# Side-chain swaps in a minibinder for SecB 2

The target is protein-export protein SecB 2 from *Francisella tularensis* subsp. *holarctica*.

Target sequence: MQNNEIQPSFLIQKVYTKDVSFETINSPACFKEQWNPSSDFNIDINTTKINDENFELDLTITVTTKNNETNAYIAEVTQSGIFTITSMSEEQIDSVLNTYCANTLFPYAKRIIDSSIIKGGFLPLNLAPINFDAIYLQKKSSPKREH

Starting binder: NNNMKARDGSPLRVSVVIDDLASGRRYVLEAEVPNLDAAKRELDKLGARSPGLDPRIVSLAKMMVRAAVEKGRNPIEVTIIIQ

This is the structural model for those sequences.
């Protein structure tokens, strides 16, 4: 009766920062110019099965900011979490990882990005809330991405 | 309109326990309901009466109850531990 007796459980085992990078590209000259920024954001979600019950989620956020047409800085963070998820199908686990778990990691990644930008001498970004449900639905409809 | 029921037609007996280790708070739902939609409404009531319970955790609990119903489990016993 093992399979029928194993009830659903969820546990956050660990949340940690796997990688942080930040570099300024045109400093100090950038500071003498009028600040007129534009930023590009890239979000990448990678999931890894550690074993039957434990999964790692890597949330990578990359921000590239230009002042007019000149690069000012690039910031990148990989925020990771290890989650125990039991008694759910592979499809349901993938949904939990890409939606709930990603939402749990995002504030940590945002704070590190904003802190790095401030330490670089620039105004912080106000990253808009991310709709991870929408990202996941788009990801499921793309045949190029398999885990 | 989630009308999923127990496979034998009996009421769903749902227990959800959420332990927030950072705050030391525990949130518990125990309910007997006719279907998944009613279970989701009981989880919404838990959220409404539980200051400090993150609505995303309520959503997670709903996903986990749904998964248990889809597997034909009854009683349903969901455990969520967060930090």
């Amino acid at each position: 009766m093992q399979n029928n007796e194993i009830q659903p459980s969820f546990l956050i085992q660990k949340v940690y920062t796997k990688d942080v990078s930040f570099e300024t590209i045109n400093s100090p000259a950038c500071f003498k110019e009028q600040w007129n920024p534009s930023s590009d954001f890239n979000i990448d979600i990678n999931t890894t099965k550690i074993n039957d019950e434990n999964f790692e989620l890597d949330l990578t956020i990359t921000v590239t900011t230009k002042n007019n047409e000149t690069n000012a800085y690039i910031a990148e963070v990989t925020q990771s979490g290890i989650f125990t998820i039991t008694s759910m199908s592979e499809e349901q686990i993938d949904s939990v990882l890409n939606t709930y778990c990603a939402n749990t990691l995002f504030p940590y990644a945002k704070r590190i990005i904003d802190s790095s930008i401030i330490k670089g001498g620039f105004l912080p970004l106000n990253l808009a809330p991310i709709n991870f449900d929408a990202i996941y639905l788009q990801k499921k409809s793309s045949p190029k991405r398999e885990h | 309109n989630n009308n999923m029921k127990a496979r034998d037609g009996s009421p769903l007996r749902v227990s959800v326990v959420i332990d927030d280790l950072a705050s030391g708070r525990r949130y518990v739902l125990e309910a007997e309901v006719p279907n998944l939609d009613a279970a989701k409404r009981e989880l919404d009531k838990l959220g409404a009466r539980s200051p400090g319970l993150d609505p995303r955790i309520v959503s997670l609990a709903k996903m986990m109850v749904r998964a248990a119903v889809e597997k034909g489990r009854n009683p349903i016993e969901v455990t969520i531990i967060i930090q």

Every structure and binding outcome described here is a computed prediction, and none comes from measurement.

## Trial 1: p.Lys71Gln

The swap p.Lys71Gln, in the binder's second helix, is predicted to be tolerated. Glutamine keeps lysine's hydrogen bond to the backbone of target Ser87 but gives up its contact with target Met88. Nearby, binder Arg73 gains contacts that may compensate. The starting design remains the baseline.

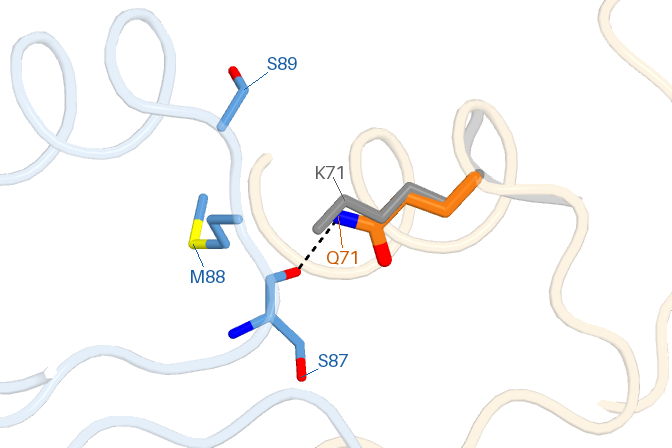
Close-up of p.Lys71Gln, with the old side chain gray, the new one orange, and target Ser87, Met88 and Ser89 blue. Dashes in these pictures mark polar contacts in a single prediction; the discussion ignores those that don't recur across predictions.

## Trial 2: p.Arg56His/p.Ile57Phe

For p.Arg56His/p.Ile57Phe, both in helix 2, the predicted effect is strongly negative. Binder Arg56 and Ile57 lie against target Tyr100, with the arginine also reaching target Asn103. Histidine instead hydrogen-bonds to target Thr104, and phenylalanine makes only glancing contacts. Poorer packing around the tyrosine may be responsible, though neither swap can be singled out. Both are dropped.

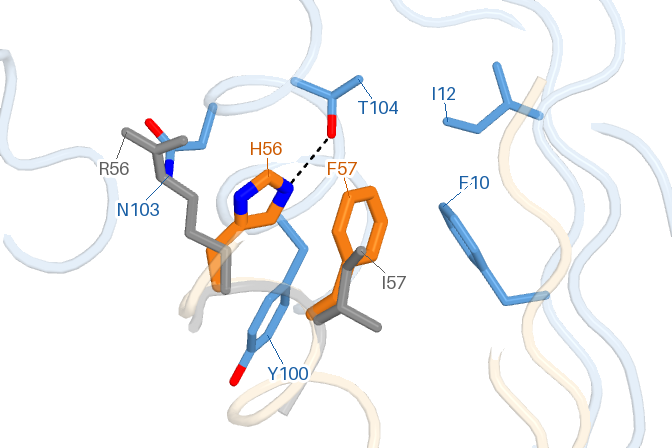
The swaps p.Arg56His/p.Ile57Phe with target Phe10, Ile12, Tyr100, Asn103 and Thr104.

## Trial 3: p.Met63Val/p.Arg73Leu

Together, p.Met63Val/p.Arg73Leu are predicted to be advantageous. In helix 2, methionine rests on target Ser95 and Val96, whereas the shorter valine only grazes the surface. In the following loop, leucine trades arginine's hydrogen bond to the backbone of target Ile6 for packing against target Gln7. A nonpolar side chain may suit this spot, but either swap could supply the gain. The pair enters the baseline.

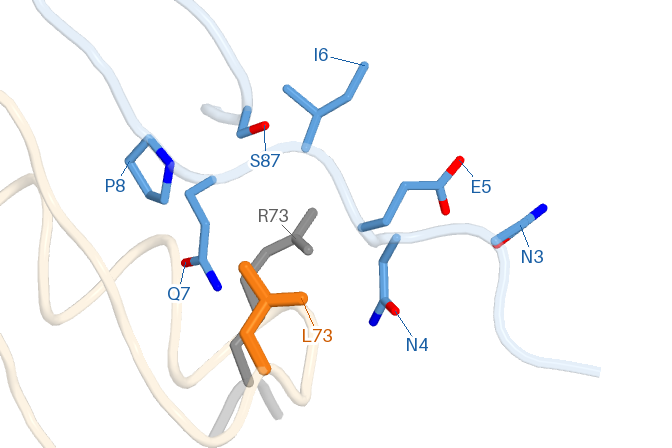
The swap p.Arg73Leu beside target Asn3 to Pro8 and Ser87.

## Trial 4: p.Ala68Gly

The predicted effect of p.Ala68Gly, in helix 2, is slightly positive. Alanine touches target Pro8, while glycine hardly reaches it. Since glycine also tends to destabilize helices, neither the contacts nor general chemistry readily explains the small gain. The swap is carried forward.

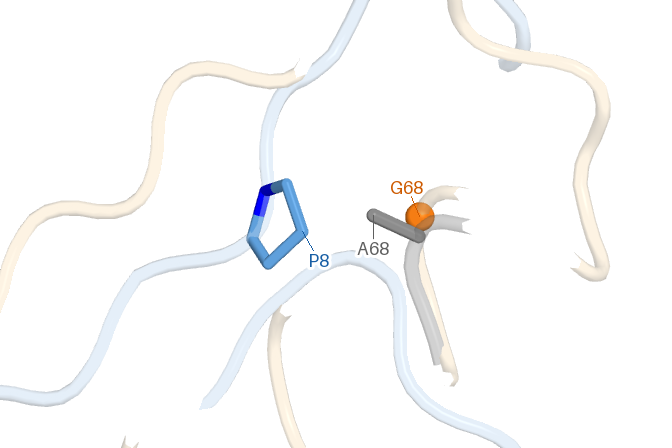
The swap p.Ala68Gly next to target Pro8.

## Trial 5: p.Arg66Glu

Reversing a charge in helix 2 with p.Arg66Glu is predicted to be neutral. Both side chains merely brush target Gln92, which suggests that the position is too peripheral for its charge to matter much. A salt bridge appears between binder Lys71 and target Glu5 without net benefit, and the baseline stands.

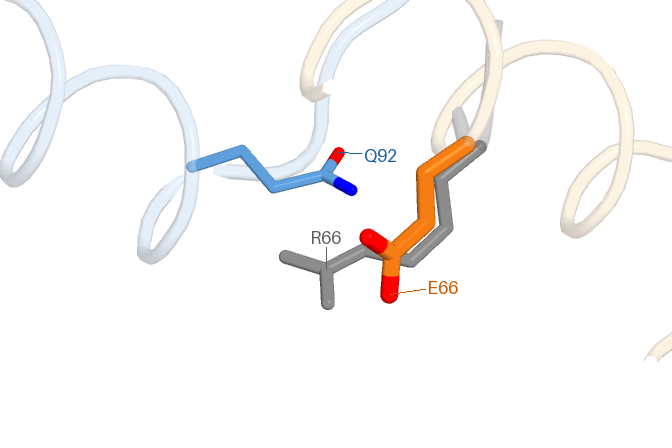
The swap p.Arg66Glu near target Gln92.

## Trial 6: p.Pro75Thr/p.Glu77Leu

The pair p.Pro75Thr/p.Glu77Leu is predicted to be severely damaging. Both positions keep their backbone hydrogen bonds to target Gln7, and threonine adds bonds to target Gln2, but binder Leu73 loses its hold on Gln7. Proline's rigidity may help shape the binder loop leading into strand 3, although the leucine on that strand could also be at fault. Neither swap is kept.

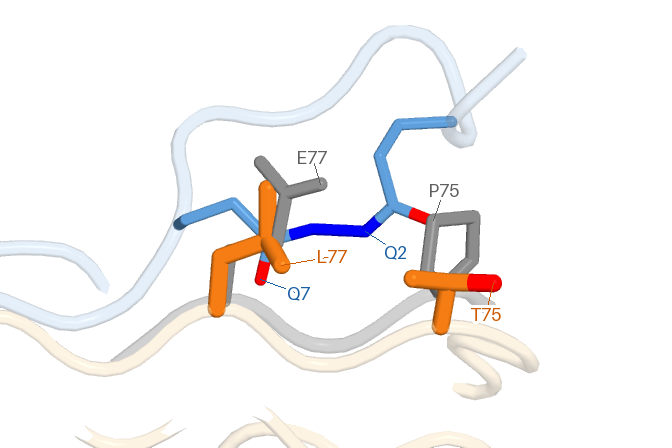
The swaps p.Pro75Thr/p.Glu77Leu with target Gln2 and Gln7.

## Trial 7: p.Glu77Tyr

On strand 3, p.Glu77Tyr is predicted to be tolerated. Tyrosine preserves glutamate's packing and backbone hydrogen bond with target Gln7, and also reaches target Met1. Chain ends are often mobile, which may be why that extra contact brings no advantage. The baseline keeps glutamate.

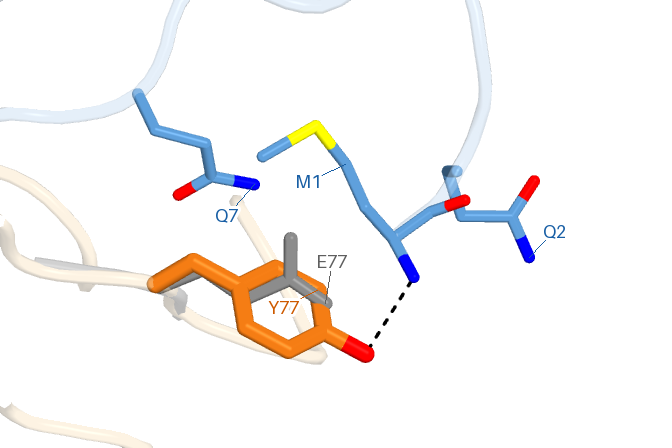
The swap p.Glu77Tyr with target Met1, Gln2 and Gln7.

## Trial 8: p.Pro75Gln/p.Val78Ile

With p.Pro75Gln/p.Val78Ile, the predicted effect is negative. The glutamine backbone still bonds to target Gln7, and isoleucine meets target Pro8 as valine does. However, binder Thr79 loses its backbone pairing with Pro8, and binder Leu73 leaves Gln7. Either a looser loop or extra bulk on strand 3 could disturb the alignment of the chains. The pair is set aside.

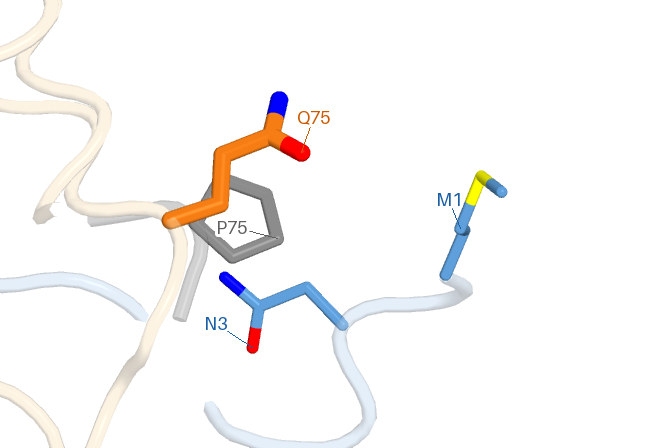
The swap p.Pro75Gln with target Met1 and Asn3.

## Trial 9: p.Lys71Asp

In helix 2, p.Lys71Asp has a large negative predicted effect. Lysine leans on target Ser87, whereas aspartate scarcely reaches that residue or target Glu5. Farther away, binder Ile82 loses contact with target Ile12. Since neutral glutamine is tolerated in trial 1, the likely problem is placing a short, acidic side chain near the target's Glu5, more than losing the positive charge. Lysine stays.

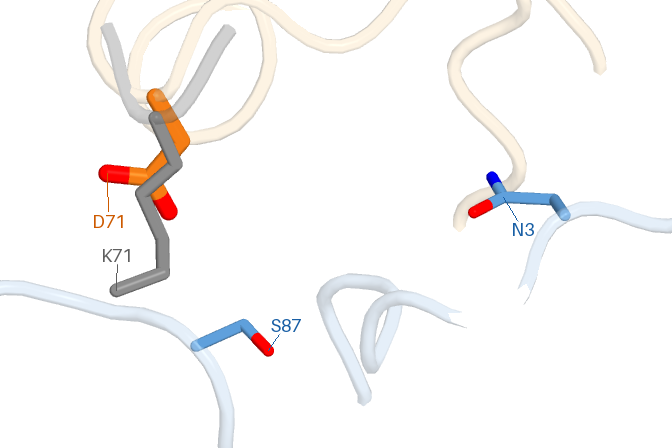
The swap p.Lys71Asp with target Asn3 and Ser87.

## Trial 10: p.Ile57Thr

The swap p.Ile57Thr, in helix 2, is predicted to be advantageous. Threonine retains isoleucine's packing against target Tyr100 and adds a hydrogen bond to it. Tyrosine offers both a nonpolar ring and a polar hydroxyl, so a small side chain of similarly mixed character plausibly suits it. Thr57 joins the baseline.

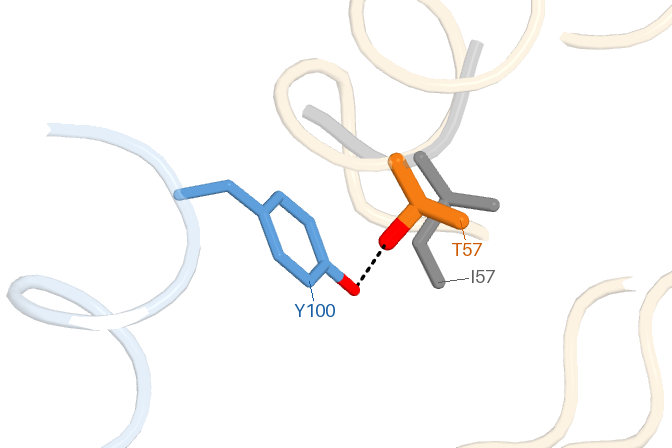
The swap p.Ile57Thr beside target Tyr100.

## Trial 11: p.Val63Thr

Little predicted change follows from p.Val63Thr in helix 2. The two side chains have nearly the same shape, and each sits against target Gln92 in this background. The added hydroxyl finds no steady hydrogen-bond partner on the target, and the baseline retains valine.

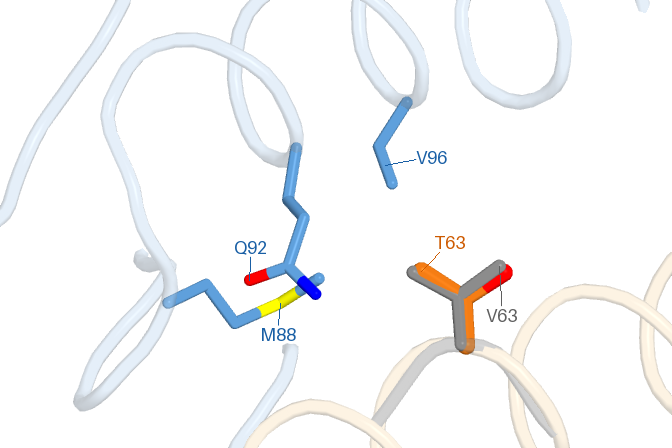
The swap p.Val63Thr with target Met88, Gln92 and Val96.

## Trial 12: p.Thr57Val/p.Leu73Tyr

Combining p.Thr57Val/p.Leu73Tyr is predicted to be mildly damaging. Valine still touches target Tyr100 but cannot make threonine's hydrogen bond. In the loop, leucine contacts target Asn4 and Gln7, while tyrosine spreads along target Glu5 to Pro8 and bonds to the Ile6 backbone. The lost bond to Tyr100 would fit trial 10, though the swaps' effects cannot be separated. The baseline is unchanged.

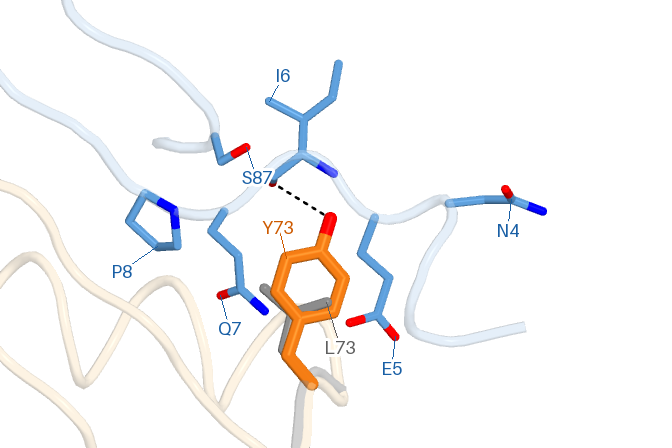
The swap p.Leu73Tyr alongside target Asn4 to Pro8 and Ser87.

## Trial 13: p.Glu77Trp

The predicted effect of p.Glu77Trp is neutral. Like glutamate and tyrosine, tryptophan lies against target Gln7 and bonds to it through the backbone. This strand position seems to depend more on its main chain than on side-chain size or charge. The swap is not adopted.

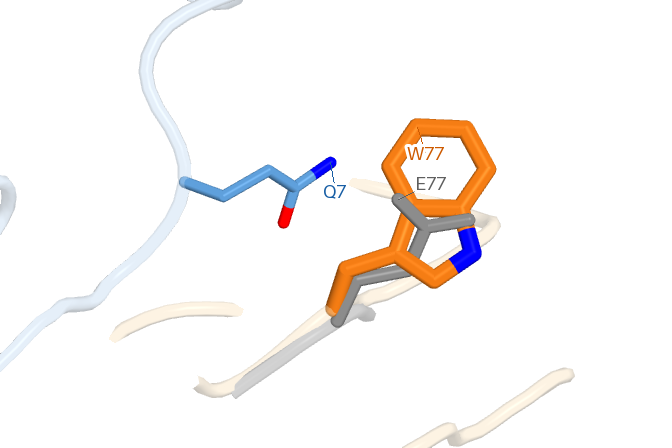
The swap p.Glu77Trp next to target Gln7.

## Trial 14: p.Ala38Glu/p.Met64Ala

The binder is predicted to tolerate p.Ala38Glu/p.Met64Ala. Position 38, in helix 1, has no lasting target contact with either side chain. In helix 2, Met64 nestles among target Pro8, Ser9, Phe10 and Met88, and alanine gives up most of that packing. The contacts do not explain why this costs so little. The baseline holds.

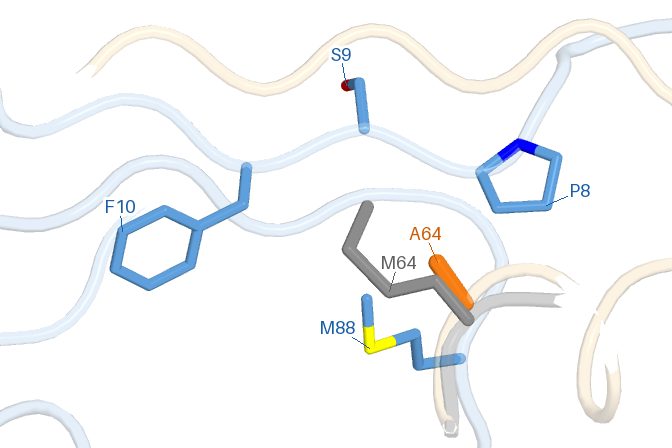
The swap p.Met64Ala with target Pro8, Ser9, Phe10 and Met88.

## Trial 15: p.Lys71Gln

Applied to the current baseline, p.Lys71Gln is again predicted to be tolerated. Glutamine only skims target Ser87, where lysine makes firmer contact. That contact thus appears dispensable, supporting the idea that aspartate's penalty comes from its charge or shape. Lysine is retained.

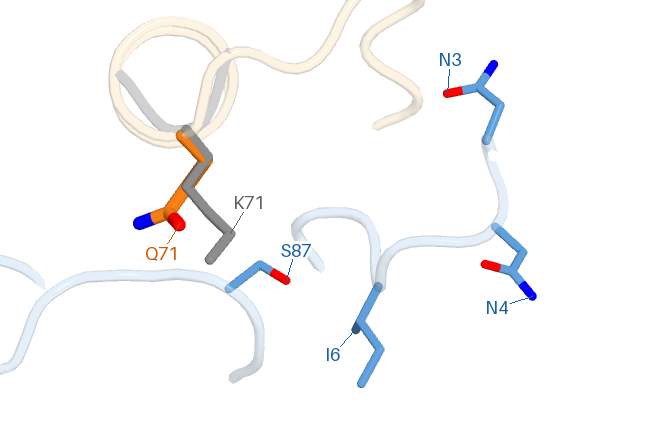
The swap p.Lys71Gln with target Asn3, Asn4, Ile6 and Ser87.

## Trial 16: p.Ser59Asp

For p.Ser59Asp, the predicted effect is negligible. Although the position is in helix 2, neither serine nor aspartate steadily engages the target, so the new charge probably has little to attract or repel there. The baseline stays as it is.

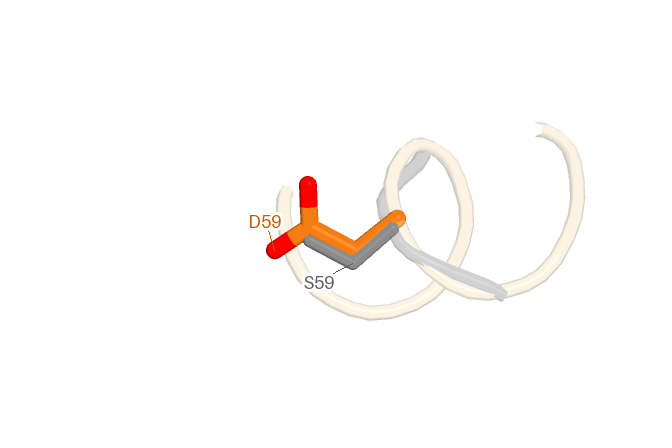
The swap p.Ser59Asp, with no target residue close enough to draw.

## Trial 17: p.Gly68Ile/p.Leu73Lys

The swaps p.Gly68Ile/p.Leu73Lys are predicted to be damaging. Lysine loses leucine's loop contacts with target Asn4 and Gln7, and isoleucine grazes target Ser87 where glycine grazes target Pro8. Along helix 2, binder Met64 parts from target Pro8, and binder Ala67 from target Met88. Bulk at 68 may shift the helix, or the disengaged loop may be the cause. Both swaps are discarded.

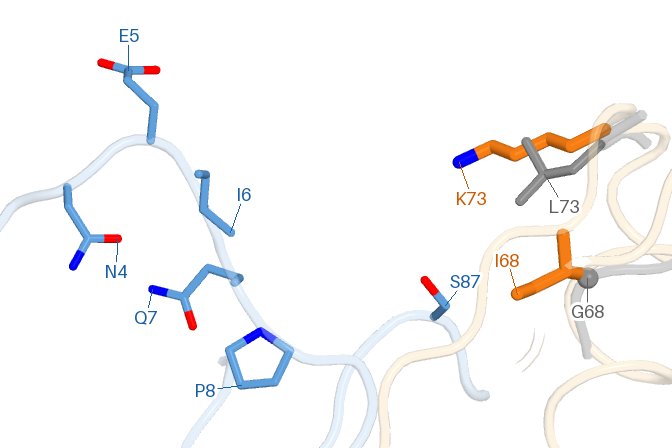
The swaps p.Gly68Ile/p.Leu73Lys with target Asn4 to Pro8 and Ser87.

## Trial 18: p.Arg7Pro/p.Met64Ala

With p.Arg7Pro/p.Met64Ala, the predicted effect is neutral. Binder position 7 lies in a loop and makes no persistent target contact before or after. Alanine at 64 again sheds most of methionine's packing around target Phe10 and Met88, suggesting that the long side chain is not essential. Neither swap is carried forward.

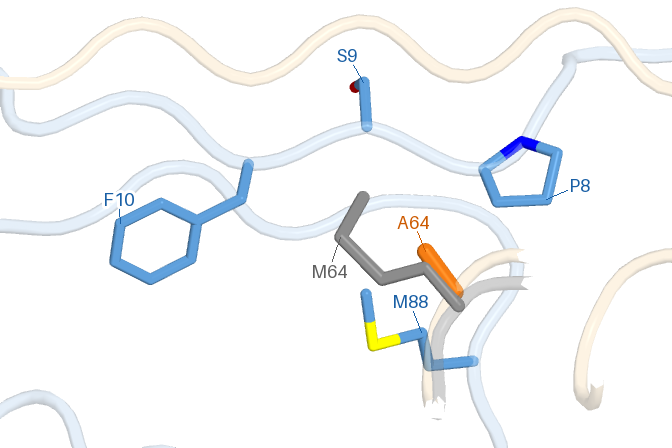
The swap p.Met64Ala near target Pro8, Ser9, Phe10 and Met88.

## The final design

The best design carries p.Ile57Thr/p.Met63Val/p.Ala68Gly/p.Arg73Leu. Relative to the start, the predicted effect is strongly positive, and the interface is modelled with confidence.

Final binder: NNNMKARDGSPLRVSVVIDDLASGRRYVLEAEVPNLDAAKRELDKLGARSPGLDPRTVSLAKVMVRAGVEKGLNPIEVTIIIQ

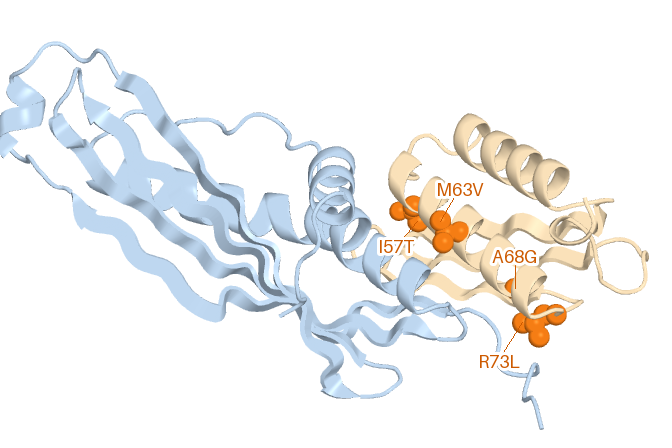
The final complex, with the target pale blue, the binder pale orange, and side chains that differ from the start as orange spheres.

## What the predictions favor

The modelled interface rests on a strand and a helix. Binder Thr79 and Ile81 pair backbone to backbone with target Pro8, Phe10 and Ile12, while nonpolar side chains at 78 and 80 to 82 cover that stretch. From helix 2, binder Arg56 meets target Tyr100 and Asn103, Leu60 meets target Phe10, Val96 and Tyr100, Ala67 touches target Met88, and Glu70 hydrogen-bonds to target Gln92. None of these binder residues is varied alone, so their importance is inferred from structure.

The predictions favor threonine at binder position 57, which both touches and hydrogen-bonds to target Tyr100, and slightly prefer glycine at 68. Compact valine at 63 and nonpolar leucine at 73 are favored as a pair. Position 71 accepts lysine or glutamine, and positions 59, 64, 66 and 77 show room for variation.

The clearest thing to avoid is aspartate at 71, near target Glu5. On the less direct evidence of paired swaps, the predictions also favor keeping binder Pro75, and avoiding His56 with Phe57 or Ile68 with Lys73.